# Antibody variants against an Acb2/Tad1 hairpin domain protein

The target is an Acb2/Tad1 hairpin domain-containing protein from Alphaproteobacteria.

Target sequence: MAEFNSTDDKRAENSGARSKYRELTQHEKDLIDAVKKSGDCFIGEMRELIMEKSQASREFSLAITHMEDAVMRAVRGITQ

Starting antibody Fv, with its heavy chain (HC) and light chain (LC) each numbered sequentially: VH: QVQLQESGPGLVKPSQTLSLTCSFSGFSLNANFIRFGWIRQPSGKGLEWLAHINYEGNTSYNPSLKSRLTISKDTSKNQVSLKITSVTAADTAVYFCARSQHPIYDYWGQGTLVTVSS VL: DIQMTQSTSSLSASVGDRVTITCRASQRIGNYLAWYQQKPGKAVKLLIYYADSLQSGVPSRFSGSGSGTDYTLTISSLQQEDFATYFCQQSYRLPKTFGQGTKLEIK

Predicted complex (target, then binder):
């Protein structure tokens, strides 16, 4: 049975064999920040395009949604 | 090296058309997601965004001046231009061009002063 | 239009001080906020984008924070070259709008 803990704390960080969350390393924090910044840049560009090409706004809005999902999955992968 | 330089008339009489040119180097006008904006600053006052143009030629204008503004670009000359029609003393300002990438203005020119006076 | 308000127009400080400059938007702007530095006779310089991301080449003593409608720029240890005017700017909706500026002067 898999355990899921939505709150990190110091007591769980040494459980290498367990499926609980742990404290992030500085390297992991830096990678997450870089991924989020890349996502912010893409999303910001799509918002500019929505304002400039309103007839295509549906496609740009979908691109934003997919990028949000991509960033979330990348962060999940970095922390495993 | 990215560089932007504004060029303008210095002095313009009321009711005339103000024409400004931004010359740039160190990057391609057609680079993806590059936009150019014009921003102005009256003496001792804040900055006012006027217009931008994207790599496809789509334009956006500040609605408060929209009927008087025209932004354009000339890719063969590496230039972006702004025209403001029917100028008044309220249009006296330092005018900046700026490059936008990922909707932030990461490089600016030094500005050019335009005075509207009889 | 989204109004950007910097309630302090001028701030006096000494080299080495920690300085905080604030900016308030008239509505939520989704962290689409930038901070700029302006010195007389020089090109305007981007410091912070997306509220808290440091632009390449900007010293790490500069930082941004905030969310929703309230944002701050912090200089952790003021240097001689940091005396300038600082503007916030929102890029959430058109027209893009700037705060009125905060002039940071030597005490």
């Amino acid at each position: 049975m898999a355990e899921f803990n939505s709150t990190d704390d110091k007591r769980a960080e040494n459980s290498g064999a367990r499926s609980k969350y742990r404290e992030l390393t500085q390297h992991e924090k830096d990678l997450i920040d870089a991924v989020k910044k890349s996502g912010d840049c893409f999303i910001g560009e799509m918002r500019e395009l929505i304002m400039e090409k309103s007839q295509a706004s549906r496609e740009f809005s979908l691109a934003i949604t997919h990028m949000e999902d991509a960033v979330m999955r990348a962060v999940r992968g970095i922390t495993q | 090296q990215v560089q932007l330089q504004e060029s303008g008339p210095g002095l313009v009489k009321p009711s005339q058309t103000l024409s400004l040119t931004c010359s740039f180097s160190g990057f391609s006008l057609n680079a993806n997601f590059i936009r150019f904006g014009w921003i102005r600053q009256p003496s001792g006052k804040g900055l006012e965004w006027l217009a931008h143009i994207n790599y496809e030629g789509n334009t956006s204008y500040n609605p408060s001046l929209k009927s008087r503004l025209t932004i354009s670009k000339d890719t063969s000359k590496n230039q972006v231009s702004l025209k403001i029609t029917s100028v008044t003393a309220a249009d006296t300002a330092v005018y900046f061009c700026a490059r936008s990438q990922h909707p932030i203005y990461d490089y600016w020119g030094q500005g050019t002063l335009v005075t509207v006076s009889s | 239009d989204i109004q950007m308000t910097q309630s302090t127009s001028s701030l006096s400080a000494s080299v080495g001080d920690r300085v905080t400059i604030t900016c308030r938007a008239s509505q939520r702007i989704g962290n689409y906020l930038a901070w700029y530095q302006q010195k007389p006779g020089k090109a305007v310089k981007l410091l912070i984008y997306y509220a808290d991301s440091l632009q390449s080449g900007v010293p790490s003593r500069f930082s941004g924070s905030g969310s929703g409608t309230d944002y701050t720029l912090t200089i952790s240890s003021l240097q001689q070259e940091d005396f300038a005017t600082y503007f916030c700017q929102q890029s959430y909706r058109l027209p893009k709008t700037f705060g009125q500026g905060t002039k940071l002067e030597i005490k």

All structures and binding changes here are computed predictions, unconfirmed by measurement.

## The CDR-H3 loop and the light-chain loops

Can HC P103→G be regarded as beneficial for engagement of the target? Yes, it is predicted to be beneficial. The proline in CDR-H3 rests against target G44 and E48, whereas glycine only grazes E48, and neighbouring HC H102 gains contact with target G44. Removing the rigid ring may let the loop settle against the helix. This design becomes the running best.

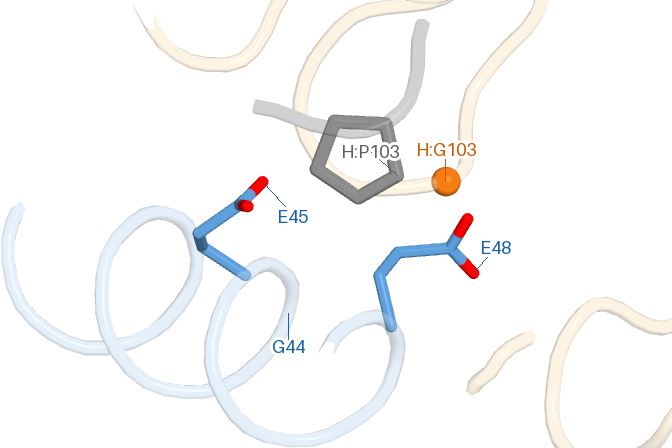
HC P103→G near target G44, E45 and E48, with the old side chain gray, the new residue orange and the target's residues blue. Dashes in these pictures mark polar contacts in a single prediction; a bond that most other predictions lack is treated as absent in the text.

If the running best acquires HC G103→R and LC G30→Q, which direction would binding move? Sharply downward, most likely. The glycines, in CDR-H3 and CDR-L1, only brush target E48 and M1 respectively, and with both replaced the antibody cannot be placed reliably on the target. Arginine may be too bulky for its spot, but neither replacement can be blamed individually. Both are dropped.

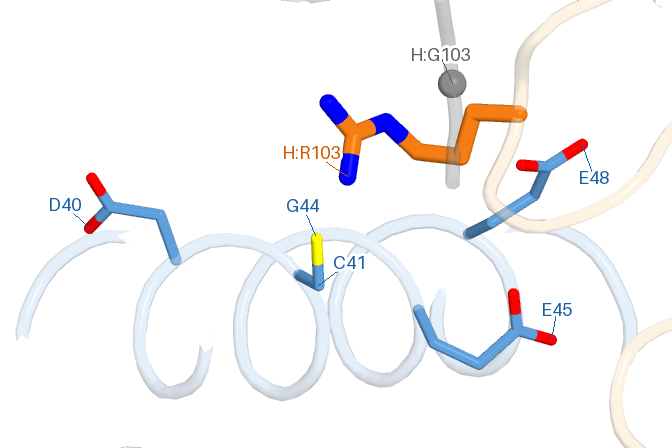
HC G103→R with target D40, C41, G44, E45 and E48.

Is it true that LC L94→Y would leave binding unaffected? Yes, predicted binding is essentially unaffected. This CDR-L3 leucine lies against target M51, and tyrosine keeps that contact while also reaching E52. The extra reach brings no evident benefit, so leucine stays.

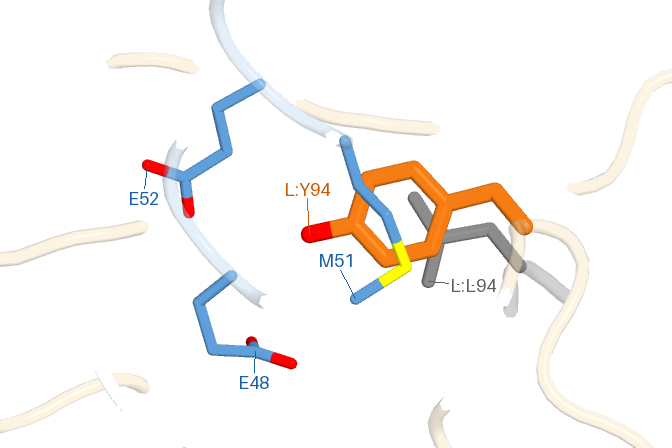
LC L94→Y with target E48, M51 and E52.

## The target's glutamates and their surroundings

Do HC R35→K and LC Y92→K improve binding? No, they make predicted binding worse. HC R35 in CDR-H1 forms salt bridges with target E45, E48 and E52, but lysine misses E52. In CDR-L3, LC Y92 lies against target R47 and makes a backbone hydrogen bond with it, whereas lysine brings a like charge close to that arginine. Either change could hurt, and neither is kept.

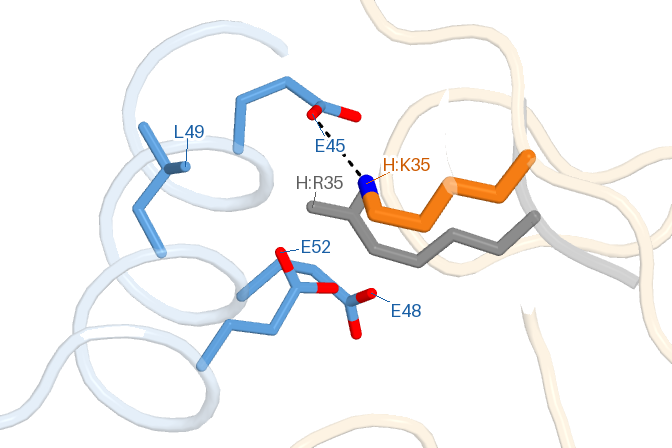
HC R35→K with target E45, E48, L49 and E52.

Can HC R35→K alone be regarded as beneficial? No, it is modelled as detrimental. The salt bridge to target E52 again disappears, and HC H102 loses contact with target G44. Arginine's broad guanidinium group probably spans the glutamate cluster in a way that lysine's compact amine cannot, despite their equal charge. Arginine stays.

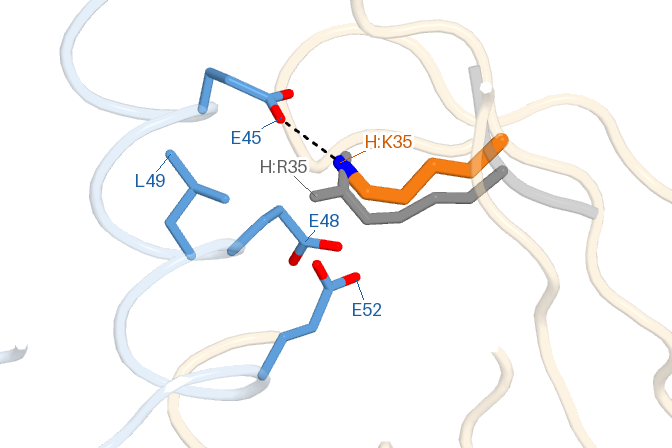
HC R35→K beside target E45, E48, L49 and E52.

Suppose the running best acquires LC R93→K: where would binding move? Probably nowhere; the prediction stays flat. The CDR-L3 arginine sits near the like charge of target R47, while lysine just skims target M51. Any relief from repulsion appears too small to matter, and the replacement is not kept.

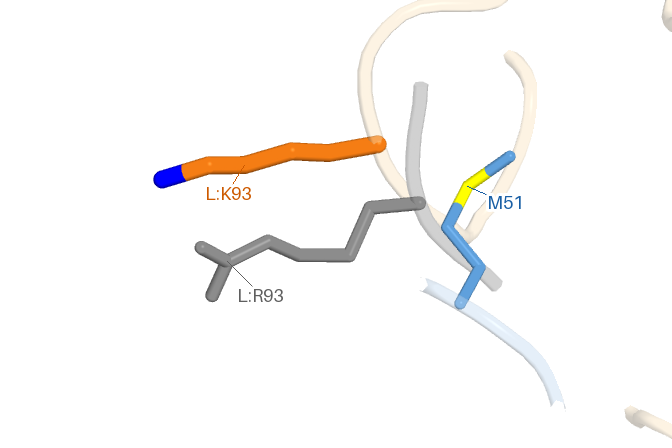
LC R93→K with target M51.

Would HC H102→T leave binding unaffected? Yes, computed binding is about the same. Both histidine and threonine at this CDR-H3 position lie against target C41, G44 and E45, which suggests that the contact does not require an imidazole ring. The running best retains histidine.

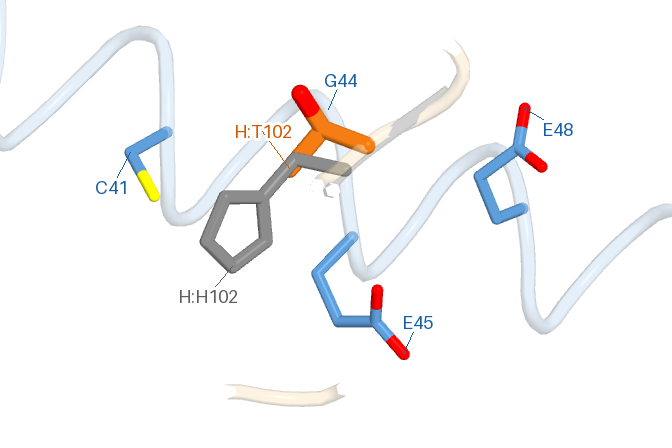
HC H102→T with target C41, G44, E45 and E48.

Does pairing HC R35→K with LC S53→A improve binding? No, it is expected to make binding worse. Lysine once more fails to bridge to target E52. In CDR-L2, serine and alanine alike make only glancing contact with target D40, though LC Y50 loses its hydrogen bond to that residue's backbone. Since the lysine is unfavourable alone, it could account for the decline. Neither replacement is carried forward.

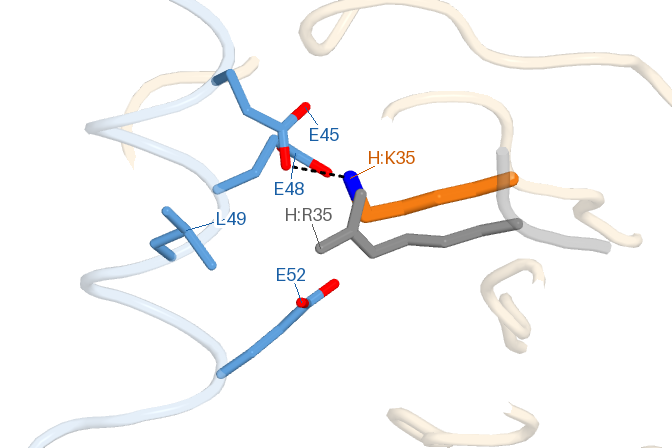
HC R35→K shown with target E45, E48, L49 and E52.

## The surface from target D40 to E52

Can HC S60→F be regarded as beneficial for engagement? Yes, and the predicted benefit is large. The small CDR-H2 serine scarcely reaches target E52, while phenylalanine rests against it. Glutamate has nonpolar methylene groups beneath its charged tip, and the ring may cover these, adding close packing at a residue already held by polar contacts. This design becomes the running best.

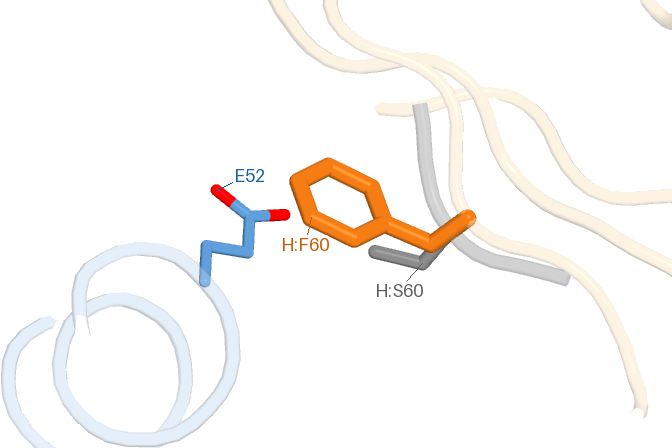
HC S60→F with target E52.

If the running best takes on LC S53→H and LC L94→F, which way would binding move? Far downward, according to the prediction. Serine hydrogen-bonds to target D40 in the running best, and histidine does too. Phenylalanine keeps leucine's contact with target M51 and adds E52.

The antibody shifts, however. HC S100 and the HC G103 backbone gain hydrogen bonds to target E48, LC K96 meets target M51, and LC Y32 leaves target I43. The larger side chains may force a poorer overall fit, but the contacts do not establish a cause. Both replacements are dropped.

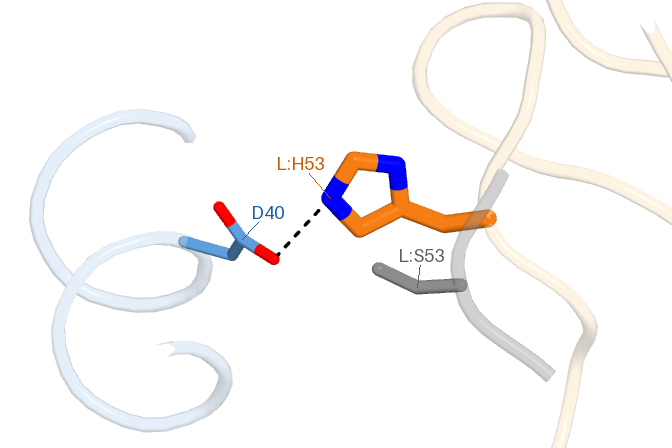
LC S53→H with target D40.

Is it true that LC Y32→F would leave binding unaffected? Yes, essentially no change is predicted. Either ring in CDR-L1 lies against target I43 and R47, so the tyrosine hydroxyl seems dispensable. The running best is unchanged.

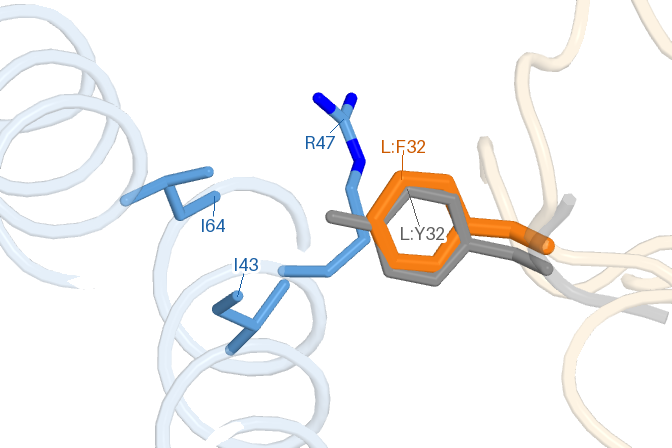
LC Y32→F with target I43, R47 and I64.

Does HC F60→N improve binding? No, it makes modelled binding far worse. Asparagine hardly reaches target E52, and new packing by HC H52 on that glutamate does not compensate. Like serine, asparagine is probably too small and polar to supply the ring's broad contact. Phenylalanine stays.

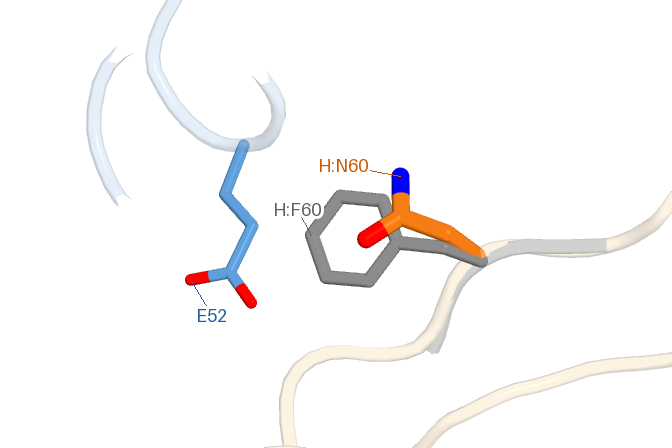
HC F60→N with target E52, the old binder laid onto the new pose.

Can HC F33→T be regarded as beneficial? No, it is predicted to be inconsequential. Threonine in CDR-H1 sits against target E45 as phenylalanine does, so this glutamate does not appear to need an aromatic partner. The replacement is not kept.

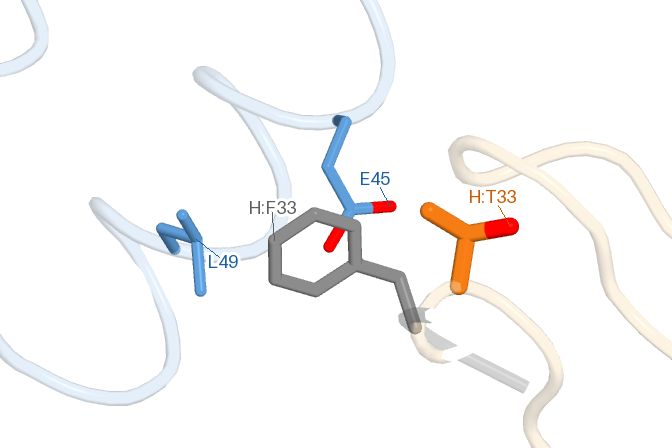
HC F33→T with target E45 and L49.

Were the running best to acquire LC Y32→F and LC D52→S, which direction would binding move? Upward, the prediction says. The ring at LC 32 still meets target I43 and R47, and neither residue at LC 52, in CDR-L2, touches the target consistently. Nearby, LC Y49 gains packing on target D40, LC Y50 on target I43, and LC S53 on target K37. LC Y50 also gives up its contact with target G44 and its hydrogen bond to the D40 backbone.

Because LC Y32→F alone is neutral, the gain presumably comes from LC D52→S or from the combination. Removing a negative charge may ease repulsion from this acidic surface or let the loop resettle. This design, with both replacements, becomes the running best.

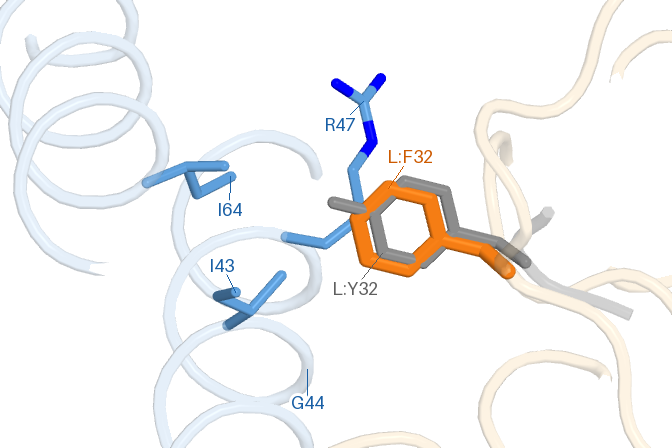
LC Y32→F with target I43, G44, R47 and I64.

Is it true that HC F60→S and LC L94→F would leave binding unaffected? No, predicted binding drops steeply. Serine gives up the packing on target E52 and only brushes M51, while LC 94 keeps its contact with target M51. A new hydrogen bond from HC H102 to target E45 does not rescue the design. Losing the HC 60 ring is a likely cause, given the earlier designs, although LC L94→F may contribute. Neither is kept.

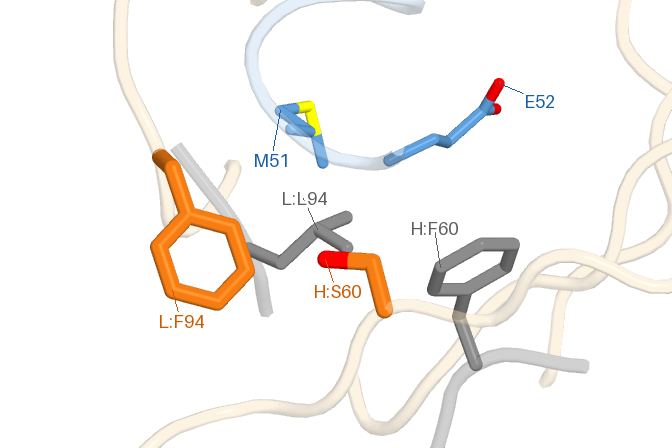
LC L94→F and HC F60→S with target M51 and E52.

## The whole interface

The best design overall carries HC P103→G, HC S60→F, LC Y32→F and LC D52→S. It is predicted to bind far better than the start, and its interface is modelled with confidence.

Its sequence: VH: QVQLQESGPGLVKPSQTLSLTCSFSGFSLNANFIRFGWIRQPSGKGLEWLAHINYEGNTFYNPSLKSRLTISKDTSKNQVSLKITSVTAADTAVYFCARSQHGIYDYWGQGTLVTVSS VL: DIQMTQSTSSLSASVGDRVTITCRASQRIGNFLAWYQQKPGKAVKLLIYYASSLQSGVPSRFSGSGSGTDYTLTISSLQQEDFATYFCQQSYRLPKTFGQGTKLEIK

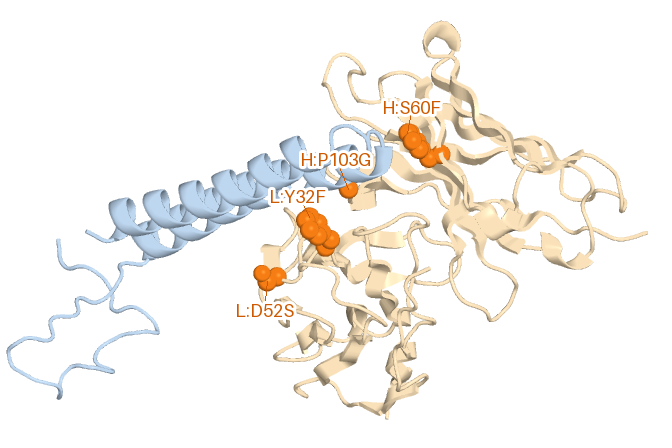
The whole final complex, with the target pale blue, the binder pale orange and side chains that differ from the start as orange spheres.

The predictions favor a binder that meets this acidic, helical surface with both positive charge and close packing. Arginine at HC 35 bridges target E45, E48 and E52, and LC K96 also pairs with target E48. HC H52 and N54 hydrogen-bond to target E52, against which the predictions strongly favor phenylalanine at HC 60. Glycine is preferred at HC 103.

On the light chain, the favored design sets aromatic rings at 32, 49, 50 and 92 along target D40, I43 and R47, and leucine at 94 against target M51. LC S53 and the LC L54 backbone hydrogen-bond to target D40 and K37 respectively, and serine at LC 52 is favored together with phenylalanine at LC 32. Threonine at HC 33 or 102, lysine at LC 93 and tyrosine at LC 94 are each tolerated.

The predictions argue against lysine at HC 35 and small polar residues at HC 60. They also disfavor HC R103 with LC Q30, and LC H53 with LC F94, though only as pairs. Lysine at LC 92, beside target R47, deserves caution, but its separate effect is unknown.